The target is a YhcH/YjgK/YiaL family protein from Paenibacillus.

Target sequence: MIVDTISTWEQNKSQYSGIVRRALAAITQLSVADMPSKIELDGKRLYVMKQSPTTCTSEERLAEVHAQYADIHLVVEGEEWQGYAQDSDNNHSVEDRLAESDYALYEQVENESYMRLRPGDFSIFWPGEVHRPNCHPEGVVHLVKLVVKIHRDLFEG

Starting minibinder sequence: MSELEKKKELFVKLMNEFMAYMRKNKGVVPDELLEALSEKPEALKEFLKSKGYDYEEFEEVIKQ

This is the structural model for those sequences.
Amino acid sequence: MIVDTISTWEQNKSQYSGIVRRALAAITQLSVADMPSKIELDGKRLYVMKQSPTTCTSEERLAEVHAQYADIHLVVEGEEWQGYAQDSDNNHSVEDRLAESDYALYEQVENESYMRLRPGDFSIFWPGEVHRPNCHPEGVVHLVKLVVKIHRDLFEG
Amino acid sequence: MSELEKKKELFVKLMNEFMAYMRKNKGVVPDELLEALSEKPEALKEFLKSKGYDYEEFEEVIKQ
């Protein structure tokens, strides 16, 4: 997991893989107001979604994990709290569709930490990392974000 | 609790039920559901109507 800021991420450019740098460069060139809700940069392997999700408290949100994709979450408007944890054998899914749809969902997550993201902040979650997005301590509030999906095959490994 | 706060709680419950419905019955994955709602909210409107609610009741909650 990484947390950084879109205005200064290039100061850390040497720490990012080529595909992450390509994704970050692409989203900095987007006009968020004018973009469609989904842009495919490399078919289903690399795409960007614009979302205006309904926030809720962390107690009301399910956490999720993906096995095949990394996520980049960029806050555009409003603010977001995101839960993060390394996965654990003590996490018990309430829904497991990893094989057919690349997700599992959790209510309880062991050793979860929360981060606050403001406009321009982004997070990166690697395949296998647990994340609880779209949380806000005030419940339902305004949020606009970009979510980039990067298939693990693009990490050259 | 204010009437707005009561509507917000109800909306969260209905949204969570709707998201579960879409995953189980329409095969929509969590990441793609939020994108689909921004383009075509008709499925949400129909779901709310089936629960006895008009989408317009929640516009104030959404526009906060």

All structures and binding effects described here are computed predictions, not measurements.

Problem: What happens when the starting binder takes F11L and D31H together?

Solution: The predicted loss is large, and the starting design remains the parent sequence. Binder Phe11 originally rests on target Thr54, while binder Asp31 forms a salt bridge with target Lys149. Leucine is smaller than phenylalanine and histidine lacks the negative charge, but the variant cannot be placed reliably, and neither mutation can be blamed individually.

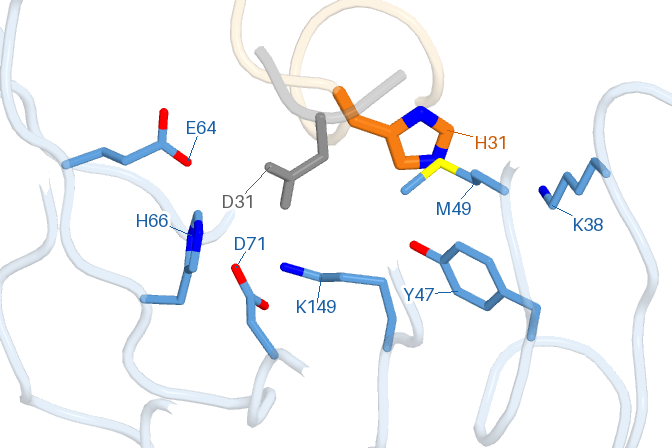
D31H near target Met49 and Lys149, with the old side chain gray, the new one orange and target residues blue. These views use one predicted model apiece and draw its polar contacts as dashes; the text counts only contacts that most of the models share.

Problem: How does R23N, in the binder's first helix, fare?

Solution: Predicted affinity is much lower, so the mutation is dropped. Binder Arg23 lies against target Tyr103 and Leu105 and pairs with target Glu95. The variant's binding position is uncertain, but short, neutral asparagine probably supplies neither the reach nor the charge this patch favors.

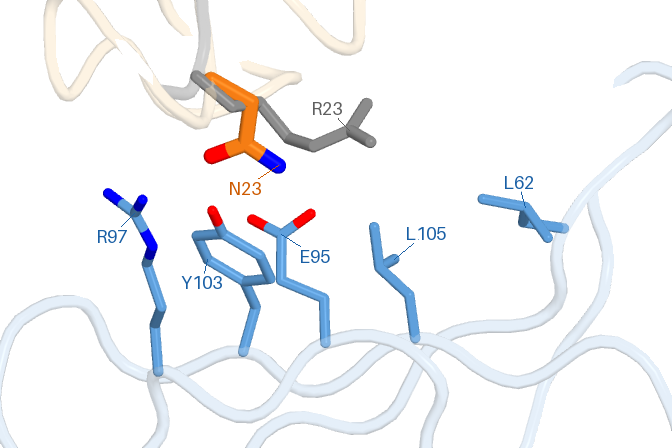
R23N overlaid on the parent pose, with target Glu95, Tyr103 and Leu105.

Problem: What do D31K and E35L do in the second helix?

Solution: They bring a large predicted loss and are discarded. No dependable complex emerges, so the reasons are inferred. Binder Lys31 would put a positive charge beside target Lys149, and binder Leu35 could not make the side-chain hydrogen bond that glutamate forms with target Ser37.

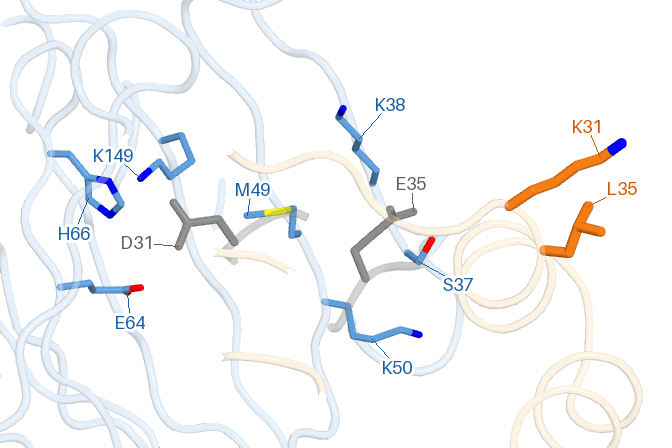
D31K and E35L overlaid on the parent pose, with target Ser37, Met49 and Lys149.

Problem: What follows from V29R, in the loop before the second helix?

Solution: The result is a predicted gain, and V29R joins the parent sequence. Valine touches target Tyr103, whereas the longer arginine hydrogen-bonds to target Tyr47 and rests on target Ser101. Binder Gln64 also comes into contact with target Val141. These changes appear to outweigh any repulsion from nearby target Lys149.

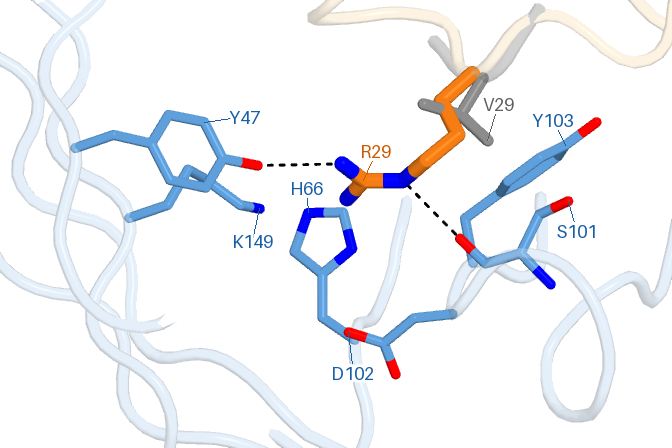
V29R with target Tyr47, Ser101, Tyr103 and Lys149.

Problem: Does Q64F, at the binder's C-terminus, make a difference?

Solution: Predicted affinity is about the same, so glutamine stays. It lies against target Val141 and His142, which phenylalanine only grazes. Those terminal contacts seem to contribute little.

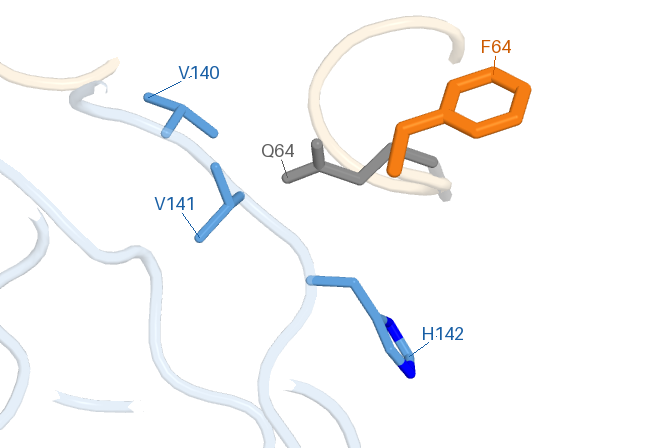
Q64F with target Val140, Val141 and His142.

Problem: What is the effect of E9K in the first helix with E35N in the second?

Solution: Predicted affinity is higher, and both mutations are carried forward. Binder Glu9 has no stable partner, but Lys9 forms a salt bridge with target Glu60. Binder Asn35 keeps glutamate's contact with target Met49, leaves target Lys38 and hydrogen-bonds to the backbone of target Ser37. Binder Asp31 loses its backbone hydrogen bond to target Gln51. The new charge pair is a plausible cause, though this variant does not separate the mutations.

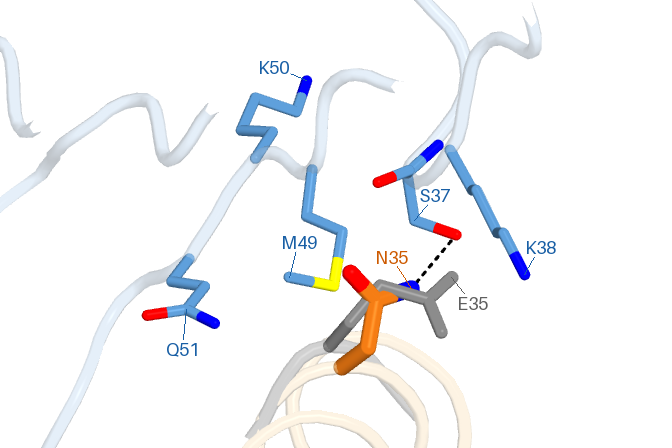
E35N with target Ser37, Lys38 and Met49.

Problem: How does the binder respond to R23Q?

Solution: With a large predicted loss, so arginine is retained. Glutamine gives up the salt bridge to target Glu95 and scarcely reaches target Tyr103 and Leu105. Hydrogen bonds appear elsewhere, including one from binder Glu32 to target Tyr47, but apparently cannot compensate.

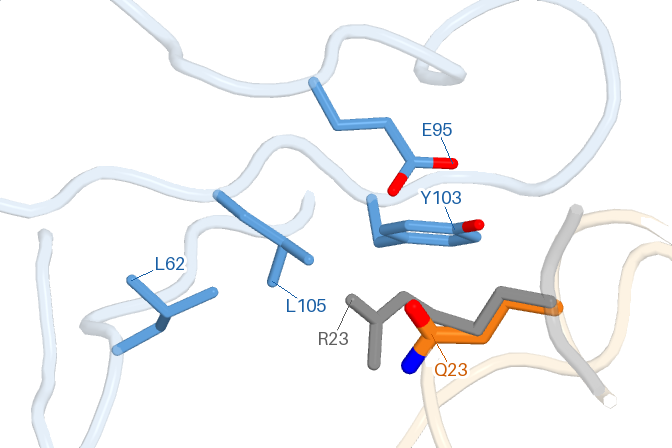
R23Q with target Glu95, Tyr103 and Leu105.

Problem: What comes of combining V12K and E39G?

Solution: Predicted affinity falls sharply, and neither is kept. In the parent sequence, Val12 sits against target Cys56 and Glu60, and Glu39 hydrogen-bonds to target Ser37. Lysine may crowd the first site, while glycine removes the bonding side chain and tends to loosen helices. With no trustworthy placement for the variant, both explanations are tentative.

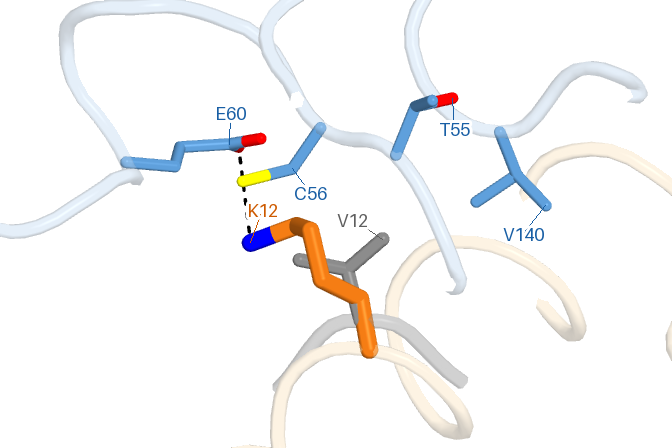
V12K with target Cys56, Glu60 and Val140.

Problem: What does L34Y change in the second helix?

Solution: It gives a predicted gain and enters the parent sequence. Leucine contacts target Gln51 and Pro53. Tyrosine instead lies against target Arg61, Glu64 and Pro133 and hydrogen-bonds to that glutamate, so a larger ring with a polar tip seems to suit this partly charged surface. Nearby, binder Asp31 regains its backbone bond to target Gln51, and binder Asn35 shifts from target Ser37 and Met49 toward Gln51.

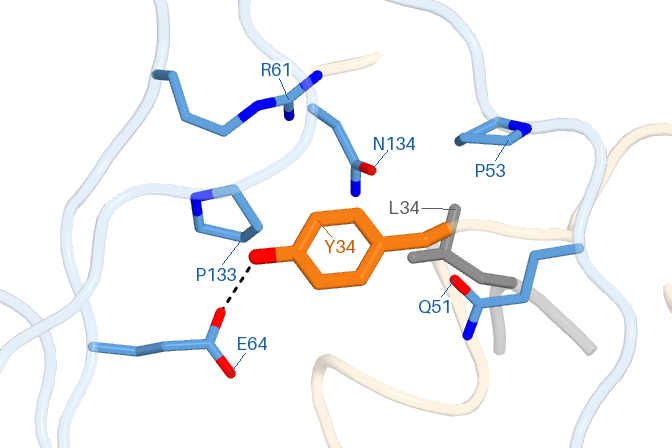
L34Y with target Gln51, Pro53, Arg61, Glu64 and Pro133.

Problem: How does N16W, in the first helix, compare with the parent sequence?

Solution: Its predicted affinity is far lower, and it is set aside. Tryptophan preserves asparagine's hydrogen bond to the backbone of target Glu60 and adds packing against target Glu60, Arg61 and Leu62. Meanwhile, binder Tyr34 moves from target Arg61 and Pro133 toward Gln51 and Pro53. The bulky ring may disturb the surrounding fit despite its added contacts.

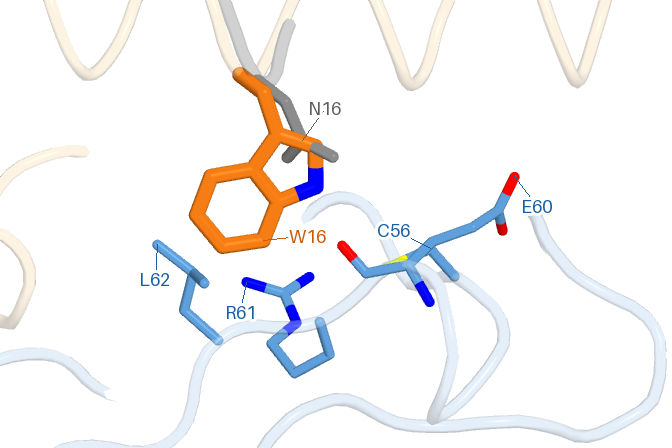
N16W with target Glu60, Arg61 and Leu62.

Problem: What is the outcome of R23H?

Solution: A predicted loss leaves arginine in place. Histidine still contacts target Tyr103 and Leu105 but makes no salt bridge with target Glu95, and binder Tyr34 loses its hydrogen bond to target Glu64. The preserved packing may explain why histidine costs less than asparagine or glutamine.

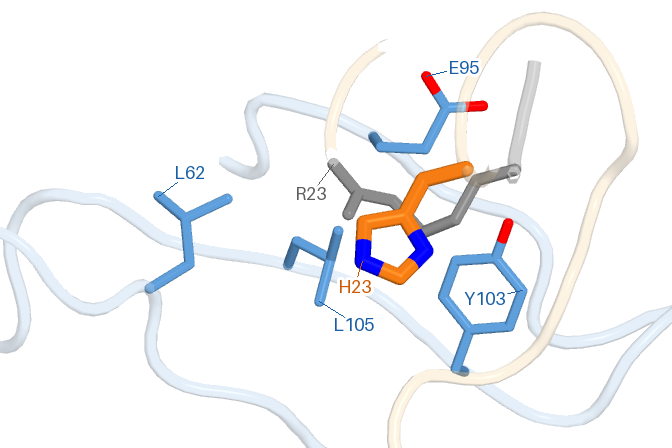
R23H with target Glu95, Tyr103 and Leu105.

Problem: What happens with V12L and Q64S together?

Solution: The pair causes a large predicted loss and is not adopted. Binder Leu12 keeps contact with target Cys56 but not target Glu60, which also loses its salt bridge to binder Lys9 and its hydrogen bond to binder Asn16. Binder Ser64 gives up glutamine's packing on target Val140 and Val141. Since position 64 tolerates phenylalanine, leucine is the likelier cause, though it is not tested alone.

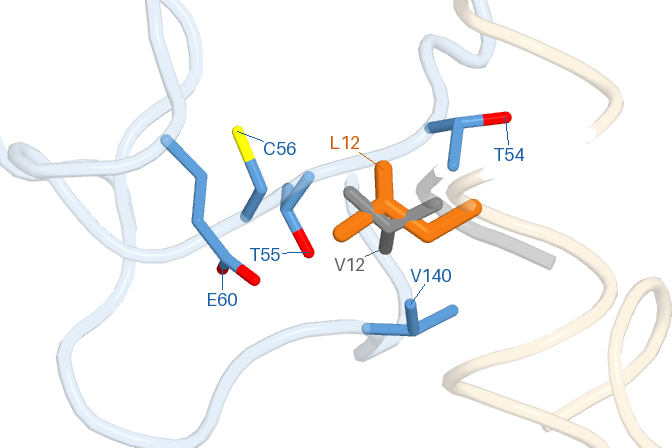
V12L with target Cys56, Glu60 and Val140.

Problem: What does M19Y do in the first helix?

Solution: Predicted binding is essentially unchanged, and methionine stays. It only brushes target Arg61, and tyrosine likewise makes just glancing contact with target Thr54 and Arg61. Binder Tyr34 loses its packing on that arginine at no evident cost.

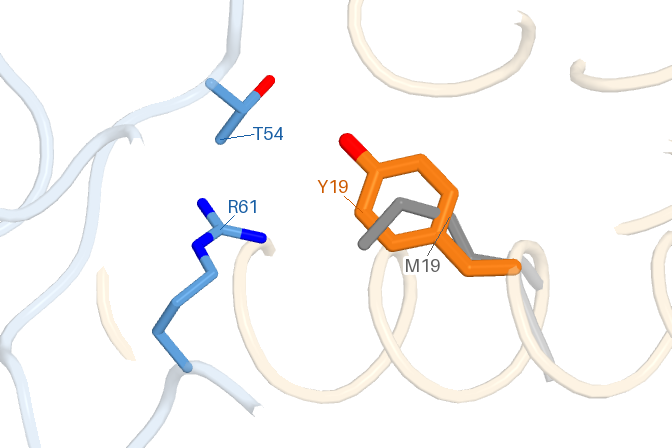
M19Y with target Thr54 and Arg61.

Problem: How does V12K behave on its own?

Solution: Predicted affinity is much lower, so valine remains. Lysine still touches target Cys56 and Glu60, but binder Lys9 and Asn16 both lose their bonds to that glutamate, as in the leucine variant. A longer side chain here seems to disrupt its neighbors, even when its charge complements the target.

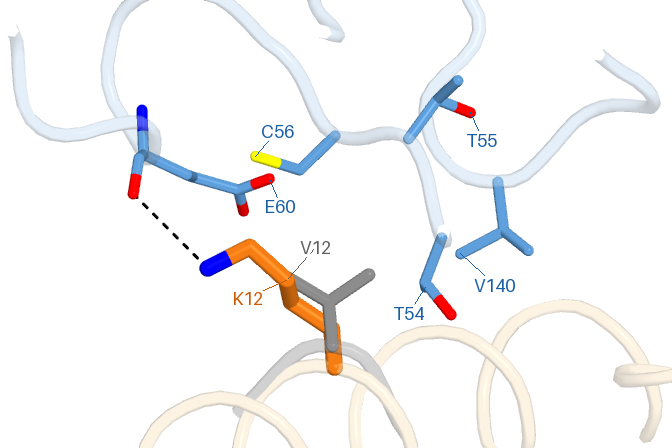
V12K with target Thr54, Cys56 and Glu60.

Problem: What results from N35E, which restores the starting residue?

Solution: There is no clear predicted change, and the parent sequence keeps Asn35. Asparagine now hydrogen-bonds to the backbone of target Lys50 and Ser52, and glutamate trades this for a salt bridge with target Lys38. Binder Tyr34 also shifts, losing its hydrogen bond to target Glu64. The tie hints that E9K drives the earlier paired gain, although the surrounding sequence differs.

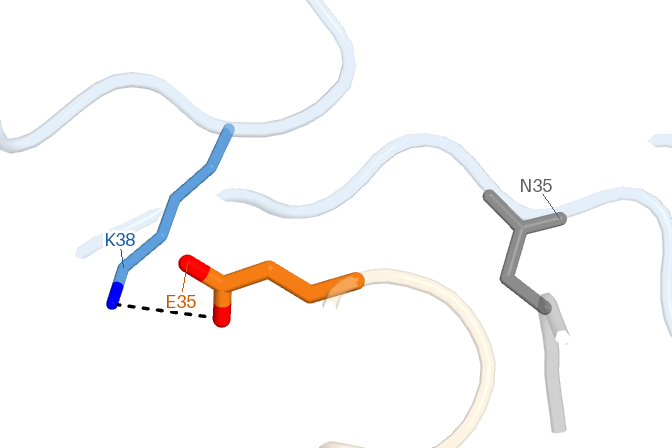
N35E with target Lys38, the parent binder overlaid on the variant's pose.

Problem: How does the binder's loop take R29P?

Solution: Predicted affinity holds about level, and arginine is kept. Proline contacts target Tyr103 instead of Ser101 and removes a positive charge near target Lys149. Binder Glu32 gains a hydrogen bond to target Tyr47, while binder Tyr34 again loses its bond to target Glu64. Position 29 thus seems not to need a charge, and the contacts do not clearly explain why valine does less well.

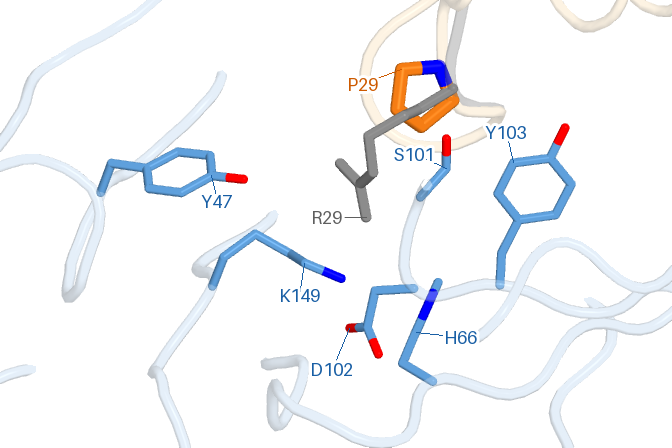
R29P with target Tyr47, Ser101, Tyr103 and Lys149.

Problem: What if V12E accompanies R29P?

Solution: This variant shows a predicted loss and is left behind. Binder Glu12 touches target Cys56 and Val140 and hydrogen-bonds to the backbone of target Thr57. However, valine's contact with target Glu60 disappears, along with the salt bridge from binder Lys9. Binder Pro29 again meets target Tyr103, and because R29P alone is neutral, V12E is probably responsible.

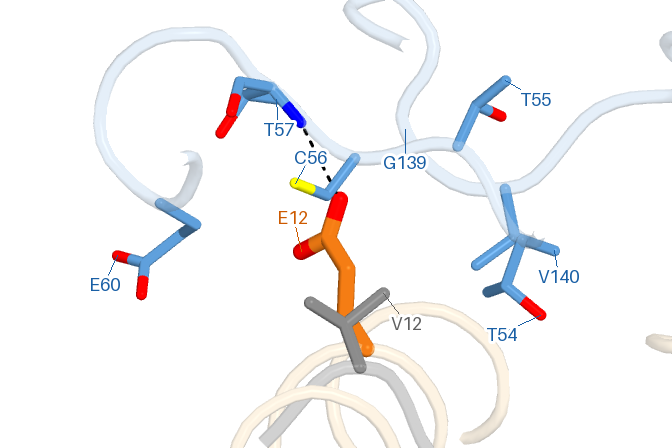
V12E with target Cys56, Thr57, Glu60 and Val140.

Problem: Where do K8I and Y34T leave the binder?

Solution: They produce a large predicted loss, and neither is retained. Binder Lys8 lies against target Val140 and hydrogen-bonds to its backbone, whereas isoleucine hardly reaches it. Binder Thr34 contacts target Gln51 and Pro53 in place of Arg61, Glu64 and Pro133, and binder Gln64 comes away from target Val140 and Val141. Either shorter side chain could account for the result.

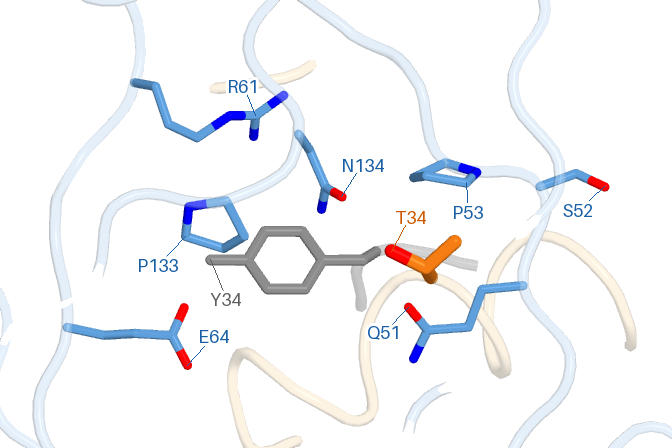
Y34T with target Gln51, Pro53, Arg61, Glu64 and Pro133.

The best design overall carries E9K, V29R, L34Y and E35N. Its predicted affinity is far higher than that of the starting binder, and its interface is modelled with confidence.

Final sequence: MSELEKKKKLFVKLMNEFMAYMRKNKGVRPDELYNALSEKPEALKEFLKSKGYDYEEFEEVIKQ

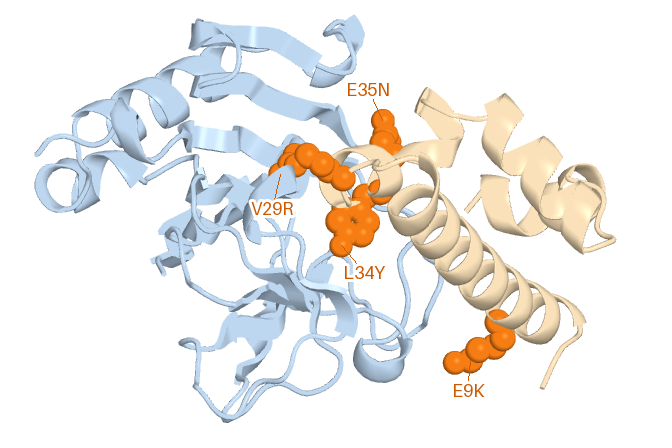
The final complex, with the target pale blue, the binder pale orange and side chains that differ from the start as orange spheres.

On the binder's first helix, the predictions favor a group of residues around target Glu60: positive Lys9 for a salt bridge, compact Val12 for packing and small, polar Asn16 for a hydrogen bond to the target backbone. Binder position 23 favors arginine, which combines charge pairing with target Glu95 and packing on target Tyr103 and Leu105.

On the second helix, the predictions favor tyrosine at position 34, although its hydrogen bond to target Glu64 can vanish without a predicted penalty. Binder Asp31 near target Lys149 also looks worth preserving, as do binder Lys8, Phe11 and Glu39, but the evidence for these comes only from paired mutations. There is more freedom at binder positions 19 and 64, while position 29 accepts arginine or proline and position 35 asparagine or glutamate.

The predictions argue against longer side chains at binder position 12, tryptophan at 16 and shorter, uncharged replacements for Arg23. They favor judging each mutation by its neighbors too, since a side chain can add contacts of its own while the surrounding interface loses more important ones.